Substitutions in an antibody Fv against a Bacillales ferrochelatase

The target is a ferrochelatase from Bacillales, possibly a single domain of the protein. Its site is a mostly helical surface that mixes aromatic, aliphatic and charged side chains, and the binder is an antibody Fv. All structures and binding outcomes described here are computed, and none is measured.

Target sequence: MRGIVLLNPNYKIGDLHTNESFAIQKIVTDKYMEEKNISPVILNPYQIHLYYTIPHELLFNLQNRKTDQIDCLVLHSPETIERFIYIYPEKWLELCGYFKEIISVATQTPVRKYEAN

Starting design: VH: EVQLVQSGAEVKKPGASVKVSCKASGYTLRDWVMHWVRQAPGQGLEWIGGIAVGNGLKKYRQKFQGRVTMTADTSTSTVYMELSSLRSEDTAVYYCARLGSEKIGGRTAYMIDVWGQGTLVTVSS VL: DVQVTQSPSSLSASVGDRVTITCRSSQSLIGDLGENLLSWYLHKPGKAPQLLIYEASIRESGVPDRFSGSGSGTDFTLTISSLQPEDFATYYCMQINRLPFTFGQGTKVEIK

A model of the two together, with the target as the first chain:
């Protein structure tokens, strides 16, 4: 099973600072990847981290690859991608097309079933 | 031509619910985000929430959380907003509005461009 | 939440006047692509709001050249260079950079 992790360094979990929230996102998603034996996909050979933080950049790299669908995109929670969906909806729809499944670790539920709050 | 056509005016008693429909034509509803905005008499415009139709993701302004539900039926190209436990201060014109896009300078720009005609909801004893 | 404040709340003007309306945001409205995610709307009683300007300065198709927008970050201006009879309305700015989306309180432009 192959997947990509997308984190949001600007998202705040509760009242935490963004740095603390980012660290939690990374810990939670790293544990999920390990527990489910998901191999991270690296799209850019110069990539420093095994995760993405910029949805526009991830989409750009996917467009240039012309490969089969990746098994999953892994998020901490639906709220981490909410702004991108609402402001750049066509880009989000295209991004989803590269994955068989979108996983929110905190809910274990496909994003399209996300409910507000 | 993109059009949003809303259901007709409603008169409700306090404590009831109202469900307003918004039928879209001239574009593929599944690809877009639909928003709901209201204007109470003598007041400005107020965003209520939105639904990303293609994935069912919903976001509501905090003051409506627990009272509002937004749904979509892609087979009929219709979006719905239901507001429950109505109060007199919920008297307003309710608009649906879509987040549209335009190509500019080699990129896509997004904006709320098309609005429904509005649905007056009156809540009175 | 992002607060958006318009000035003035109302103004009286004559046909042919130059009108300026300002919009100030409590947070930057610069989006992920460097664009300013602020729009201007015209609203008349009994009508749907009409988009005039998006991304702070880009005129929507079919909107007359007398409408122009400027500004960046937190400070924005709508200008009507020569007010026409059909321009008497309430004007709103709206930000779409952060949820919840928020409007200015409106500026009513009335005949003098």
């Amino acid at each position: 099973m192959r997947g990509i992790v997308l984190l949001n360094p600007n998202y705040k979990i509760g009242d935490l600072h963004t740095n603390e929230s980012f660290a939690i996102q990374k810990i939670v998603t790293d544990k999920y990847m390990e527990e489910k034996n998901i191999s991270p996909v690296i799209l850019n050979p110069y990539q420093i981290h095994l995760y993405y933080t910029i949805p526009h950049e991830l989409l750009f790299n996917l467009q240039n690859r012309k490969t089969d669908q990746i098994d999953c995109l892994v998020l901490h929670s639906p709220e981490t991608i909410e702004r991108f969906i609402y402001i750049y909806p066509e880009k989000w729809l295209e991004l989803c097309g590269y994955f068989k499944e979108i996983i929110s670790v905190a809910t274990q539920t496909p994003v399209r079933k996300y409910e507000a709050n | 031509e993109v059009q949003l056509v809303q259901s007709g005016a409603e008169v409700k008693k306090p404590g009831a619910s109202v469900k307003v429909s918004c039928k879209a034509s001239g574009y593929t509803l599944r690809d877009w985000v639909m928003h709901w905005v209201r204007q109470a008499p003598g007041q400005g415009l107020e965003w209520i929430g939105g639904i990303a139709v293609g994935n069912g993701l919903k976001k509501y302004r905090q003051k409506f959380q627990g009272r509002v539900t937004m749904t979509a039926d892609t087979s009929t190209s219709t979006v719905y907003m239901e507001l429950s436990s109505l109060r007199s201060e919920d008297t307003a014109v309710y608009y649906c509005a879509r987040l549209g896009s335009e190509k500019i300078g080699g990129r896509t720009a997004y904006m709320i461009d098309v609005w429904g005609q509005g649905t007056l909801v009156t809540v009175s004893s | 939440d992002v607060q958006v404040t318009q000035s003035p709340s109302s103004l009286s003007a004559s046909v042919g006047d130059r009108v300026t309306i300002t919009c100030r945001s409590s947070q930057s409205l610069i989006g992920d692509l460097g664009e300013n995610l602020l729009s201007w709307y015209l609203h008349k009683p009994g009508k749907a709001p009409q988009l005039l300007i998006y991304e702070a300065s880009i005129r929507e198709s079919g909107v007359p050249d007398r409408f122009s927008g400027s500004g960046s970050g937190t400070d924005f201006t709508l200008t009507i260079s020569s007010l026409q009879p059909e321009d008497f309305a309430t004007y709103y700015c709206m930000q779409i950079n952060r949820l919840p989306f928020t409007f200015g309180q409106g500026t009513k432009v009335e005949i003098k």

Numbering is sequential along each chain, with no antibody scheme applied. Binder residues are marked heavy-chain or light-chain, and unmarked residues belong to the target.

In the starting model, heavy-chain V33, H35, L57 and K59 and light-chain L99 surround Y86. Light-chain D32, L33 and E35 meet Y88, light-chain D32 and N97 engage R83, and heavy-chain Y110 lies against Y88, P89 and E90. Each variant is made from the running best, initially this design, and compared with it.

1. Heavy-chain K59N with light-chain L99V is predicted to bind far more weakly. Both original residues rest against E82 and Y86, and the lysine forms a salt bridge with E82. The variant has no reliable pose, but asparagine lacks the charge and both replacements are shorter, which may leave this patch poorly covered. Their separate effects are unknown.

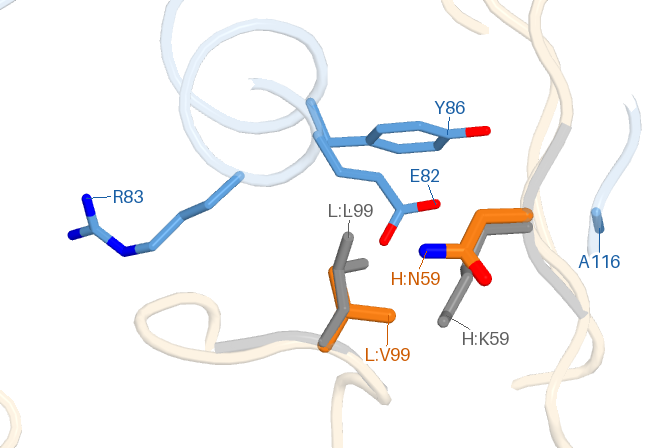
Heavy-chain K59N and light-chain L99V, laid onto the earlier pose near E82, R83 and Y86, with old side chains gray, new ones orange and target residues blue. Only one of the repeated predictions is pictured each time, with dashes for its possible hydrogen bonds; a bond that most other predictions lack is treated as absent in the text.

2. Heavy-chain N55W and S101K, together with light-chain L99E, underperform in silico. Beforehand, heavy-chain N55 only grazes I85, W92, V111 and K113, and heavy-chain S101 grazes E90. The new complex cannot be modelled with confidence. One plausible liability is the light-chain glutamate, which replaces a leucine lying against E82 and could repel that residue.

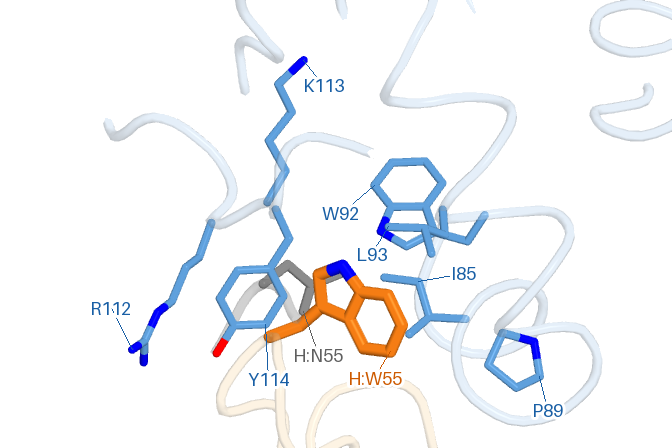
Heavy-chain N55W near I85, W92 and K113.

3. Heavy-chain G56L with A109Y outperforms the starting design in silico and becomes the running best. Neither original residue holds a steady contact. The new leucine, in CDR-H2, just brushes P110, and the tyrosine, in CDR-H3, stays off the target. Elsewhere, heavy-chain N55 gains a hydrogen bond to W92, and heavy-chain R30 pairs with E115 while approaching the like-charged R112. Heavy-chain L99 loses contact with I87. The benefit may be indirect, since the new side chains' own contacts do not explain it.

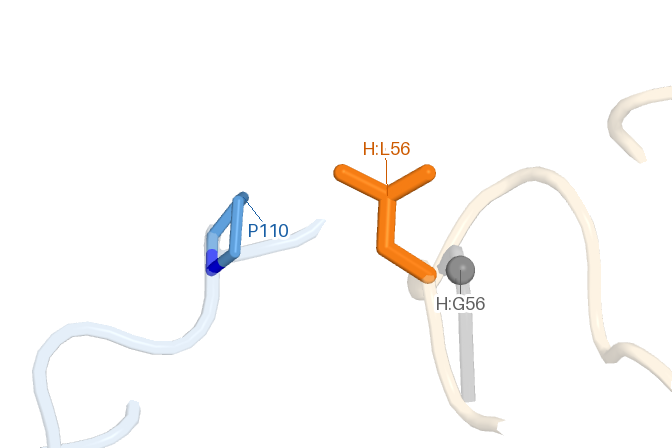
Heavy-chain G56L near P110, with the old binder laid onto the new pose.

4. With heavy-chain Y110E and light-chain L33P, predicted binding is far weaker. In the running best, the tyrosine covers Y88 and P89, and the leucine meets H56, Y88 and K91. No dependable pose emerges for the variant. Stripping packing partners from Y88 is a likely cause, and proline may also distort CDR-L1.

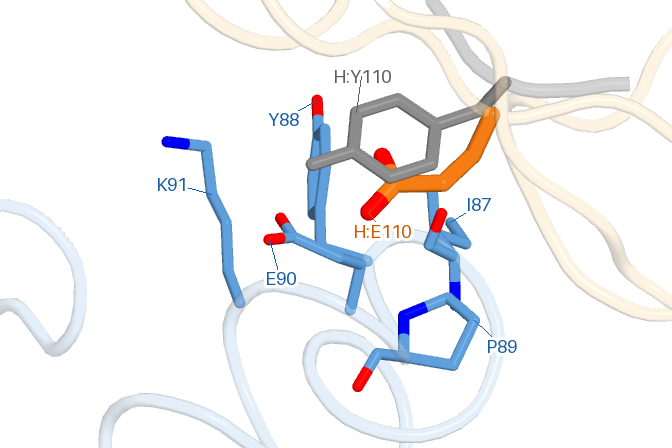
Heavy-chain Y110E, laid onto the earlier pose near Y88, P89 and E90.

5. Heavy-chain N55F is predicted to bind more tightly and is carried forward. The asparagine touches I85 and hydrogen-bonds to W92, whereas the phenylalanine nestles against I85, W92 and V111. Heavy-chain Y110 gains a hydrogen bond to the K91 backbone, and heavy-chain R30 loses its salt bridge with E115. Covering this hydrophobic patch with a nonpolar ring appears to be worth more than the polar interactions given up.

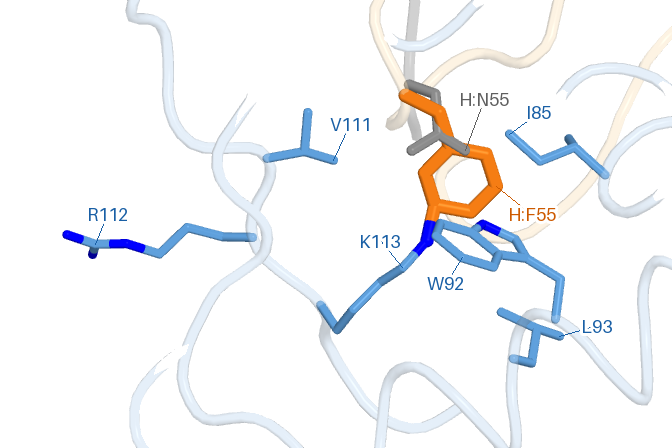
Heavy-chain N55F beside I85, W92 and V111.

6. Heavy-chain W32S underperforms the running best in silico. The CDR-H1 tryptophan spans P89, E90 and L93, while serine scarcely reaches P89. Heavy-chain V33 also loses I85, and heavy-chain L57 loses P78 and E79. In this background, the large ring seems to supply packing and help seat its neighbours.

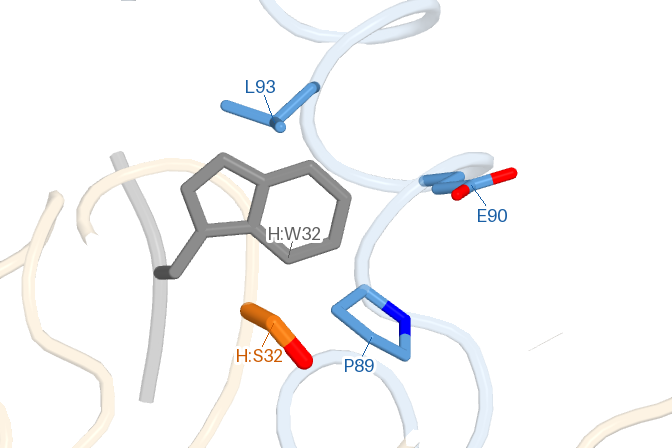
Heavy-chain W32S opposite P89, E90 and L93.

7. Heavy-chain L99S leaves predicted binding about the same and is not retained. The CDR-H3 leucine rests on P89, and serine only skims Y86 and P89. The backbone of heavy-chain I51 gains a hydrogen bond to Y86 and heavy-chain K59 settles against E82, while heavy-chain Y110 loses its bond to K91. These gains and losses may offset one another.

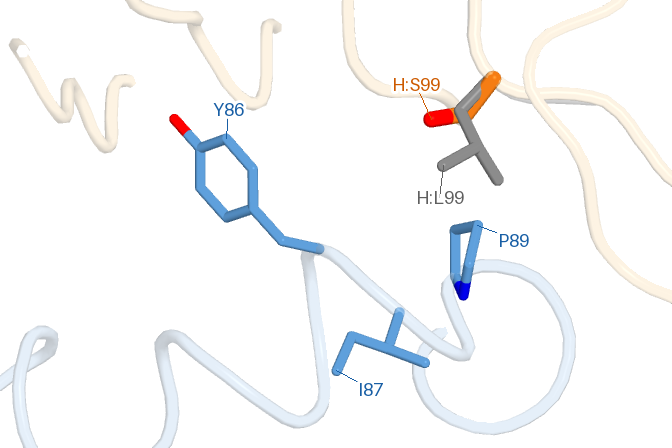
Heavy-chain L99S near Y86, I87 and P89.

8. Heavy-chain G50E with L57I underperforms by a wide margin in silico. Both original CDR-H2 residues hydrogen-bond to Y86 through their backbones, and the leucine also lies against P78, E79, E82 and Y86. The variant cannot be placed reliably. Glutamate may crowd the space that glycine leaves for Y86, and the β-branched isoleucine may fit the helical surface less well.

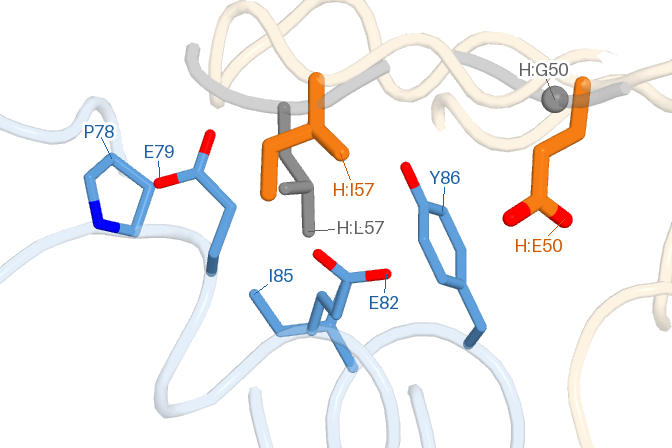
Heavy-chain L57I and G50E with P78, E79, E82 and Y86.

9. Heavy-chain H35Y with F55E is predicted to bind far more weakly. The tyrosine keeps the histidine's contact with Y86 and adds a hydrogen bond to its backbone. The glutamate, however, holds none of the phenylalanine's contacts with I85, W92 and V111. Heavy-chain W32 also loses P89 and E90, and heavy-chain V33 loses I85. A charge probably suits the hydrophobic patch poorly, although the bulkier tyrosine could share responsibility.

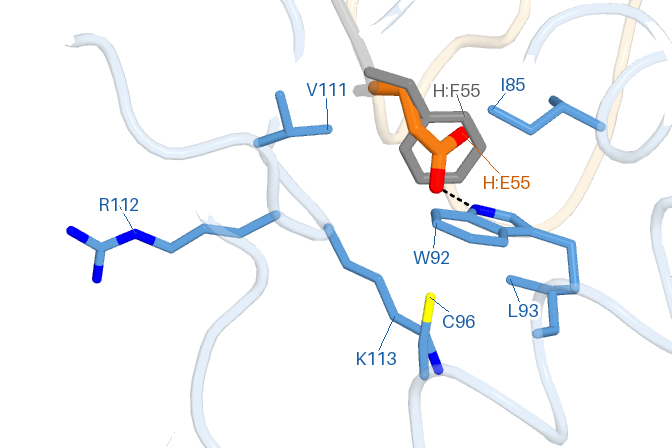
Heavy-chain F55E near I85, W92 and V111.

10. The combination of heavy-chain W32S and F55Y with light-chain R98E underperforms in silico. The light-chain substitution turns a like-charge approach to R83 into a salt bridge. Against that, serine gives up P89, E90 and L93, tyrosine keeps W92 but exchanges I85 and V111 for R112, and heavy-chain K103 loses its salt bridge with E90. Because heavy-chain W32S is unfavorable alone in variant 6, this outcome says little about the other two substitutions.

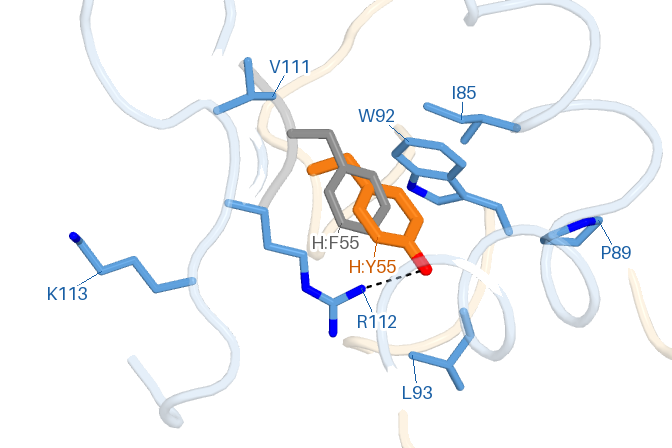
Heavy-chain F55Y among I85, W92, V111 and R112.

11. Heavy-chain V33P and L56Y with light-chain G31E give weaker predicted binding. Proline contacts Y86 and P89 where valine contacts I85 and Y86. The tyrosine reaches R112 from a previously unengaged position, and the glutamate hydrogen-bonds to Y88, which glycine only grazes. Heavy-chain F55 shifts from V111 toward P89 and L93, heavy-chain L57 loses E79, and E90 trades its salt bridge with heavy-chain K103 for a hydrogen bond with heavy-chain Y110. The added contacts apparently fail to repay this rearrangement, though no single cause is evident.

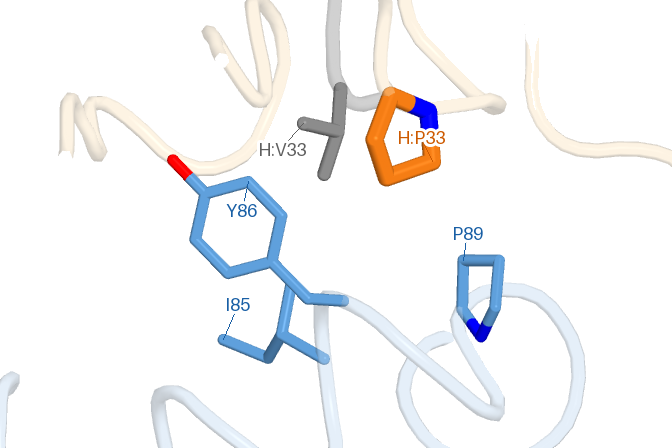
Heavy-chain V33P beside I85, Y86 and P89.

12. The variant carrying heavy-chain R30I, L56V and L57F is predicted to bind much more weakly. Isoleucine meets Y114 where arginine meets R112, and the previously unengaged heavy-chain position 56 now touches V111 and forms a backbone hydrogen bond with it. Phenylalanine retains P78, E82 and Y86, drops E79, and adds I81, I85 and V111. Heavy-chain V33 loses I85, and heavy-chain Y110 loses its bond to K91. The contacts do not account for so large a decline.

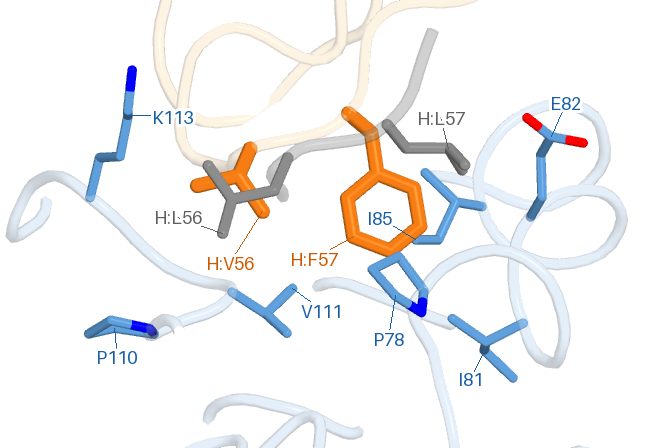
Heavy-chain L57F and L56V with P78, I81, E82, I85 and V111.

13. Heavy-chain F55M and K103Y, combined with light-chain R98M, underperform in silico. The heavy-chain methionine keeps I85 and W92 and exchanges V111 for P78, I102 and R112. The tyrosine forfeits the lysine's salt bridge with E90 and finds no steady partner. The light-chain methionine removes a like charge near R83 but only brushes I87. The lost salt bridge or the replacement of a rigid ring by a flexible chain could contribute, but neither is isolated.

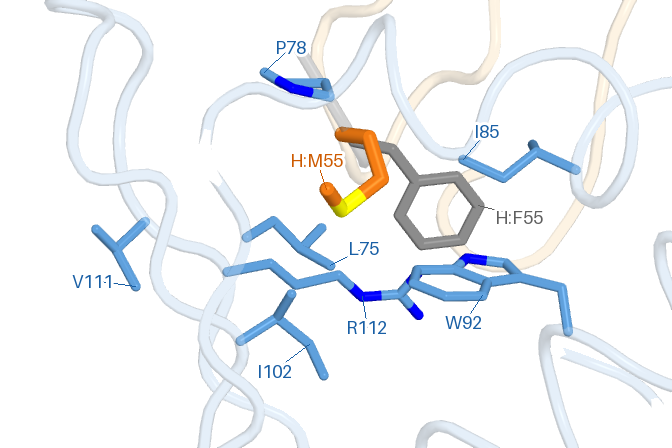
Heavy-chain F55M among P78, I85, W92, I102 and R112.

14. Light-chain E35I weakens predicted binding sharply. The CDR-L1 glutamate lies against Y88 and hydrogen-bonds to it, whereas isoleucine makes no lasting contact. Heavy-chain Y110 also loses its contact with E90 and its bond to K91. As the only substitution here, it suggests that the Y88 hydroxyl needs a polar partner, which may also steady the adjacent interface.

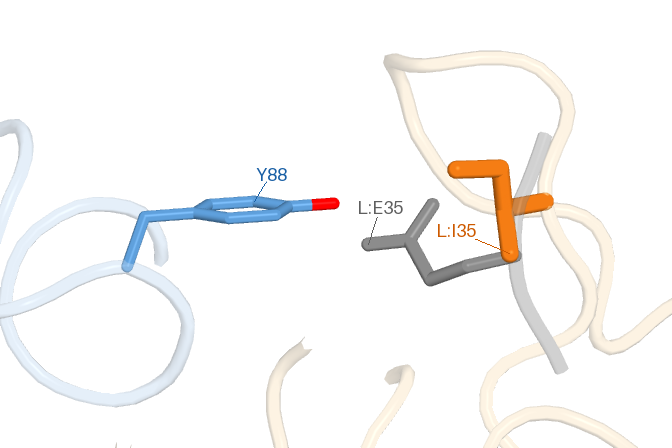
Light-chain E35I beside Y88.

15. Heavy-chain W32S, L99S and Y109A together outperform the running best in silico and are retained. Heavy-chain S32 gives up the tryptophan's contacts with P89, E90 and L93, and heavy-chain S99 skims Y86 and P89 where leucine rests on P89. Heavy-chain position 109 has no steady contact before or after. The backbone of heavy-chain I51 gains a bond to Y86, heavy-chain K59 settles against E82, and light-chain L37 meets I87. Heavy-chain L57 loses E79, and heavy-chain K103 loses E90. Alone, heavy-chain W32S is unfavorable and heavy-chain L99S is neutral, and the return to alanine is never tested separately. Smaller side chains may jointly let the loops reseat, but the contacts do not establish this.

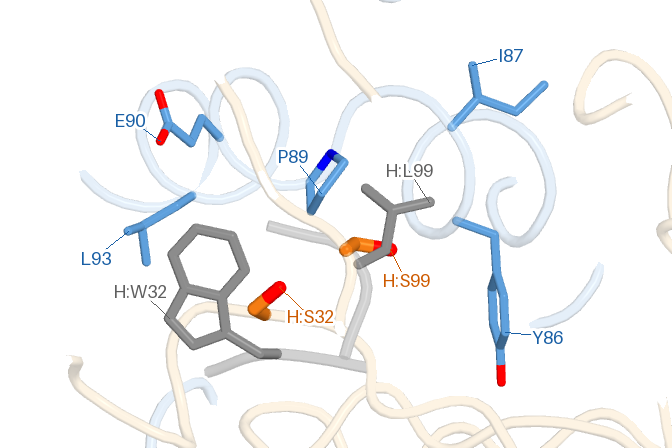
Heavy-chain L99S and W32S with Y86, I87, P89, E90 and L93.

Variant 15 is the best design overall. It has a confidently modelled interface and is predicted to bind far more tightly than the starting design, from which it differs by heavy-chain W32S, N55F, G56L and L99S.

Final design: VH: EVQLVQSGAEVKKPGASVKVSCKASGYTLRDSVMHWVRQAPGQGLEWIGGIAVGFLLKKYRQKFQGRVTMTADTSTSTVYMELSSLRSEDTAVYYCARSGSEKIGGRTAYMIDVWGQGTLVTVSS VL: DVQVTQSPSSLSASVGDRVTITCRSSQSLIGDLGENLLSWYLHKPGKAPQLLIYEASIRESGVPDRFSGSGSGTDFTLTISSLQPEDFATYYCMQINRLPFTFGQGTKVEIK

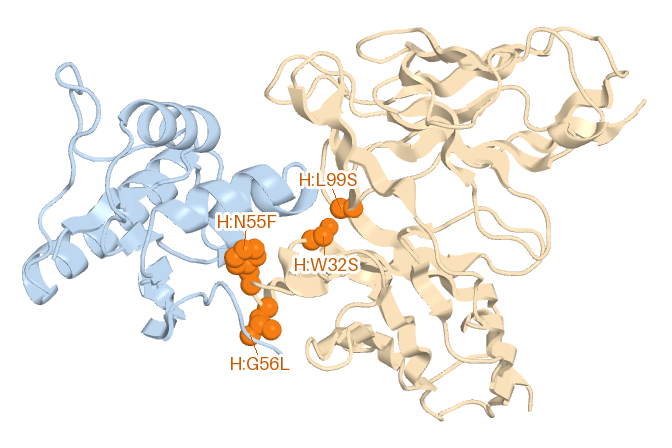
The whole final complex, with the target pale blue, the binder pale orange and side chains that differ from the start shown as orange spheres.

The predictions favor a binder that encloses Y86 and Y88. Around Y86, they favor keeping a small residue at heavy-chain 50, leucines at heavy-chain 57 and light-chain 99, and a lysine at heavy-chain 59 to pair with E82, although these positions are varied only in combinations. Around Y88, the clearest preference is for the hydrogen-bonding glutamate at light-chain 35, accompanied by packing from light-chain L33 and aromatic heavy-chain Y110. The hydrophobic patch at W92 and V111 favors phenylalanine over asparagine at heavy-chain 55.

The predictions disfavor removing the polar partner of Y88, and they disfavor combinations that put glutamate at packing positions or into the close fit around Y86. Serines at heavy-chain 32 and 99 are favored only as a set with alanine at heavy-chain 109. Extra contacts near the target's C-terminal loop do not by themselves signal tighter predicted binding.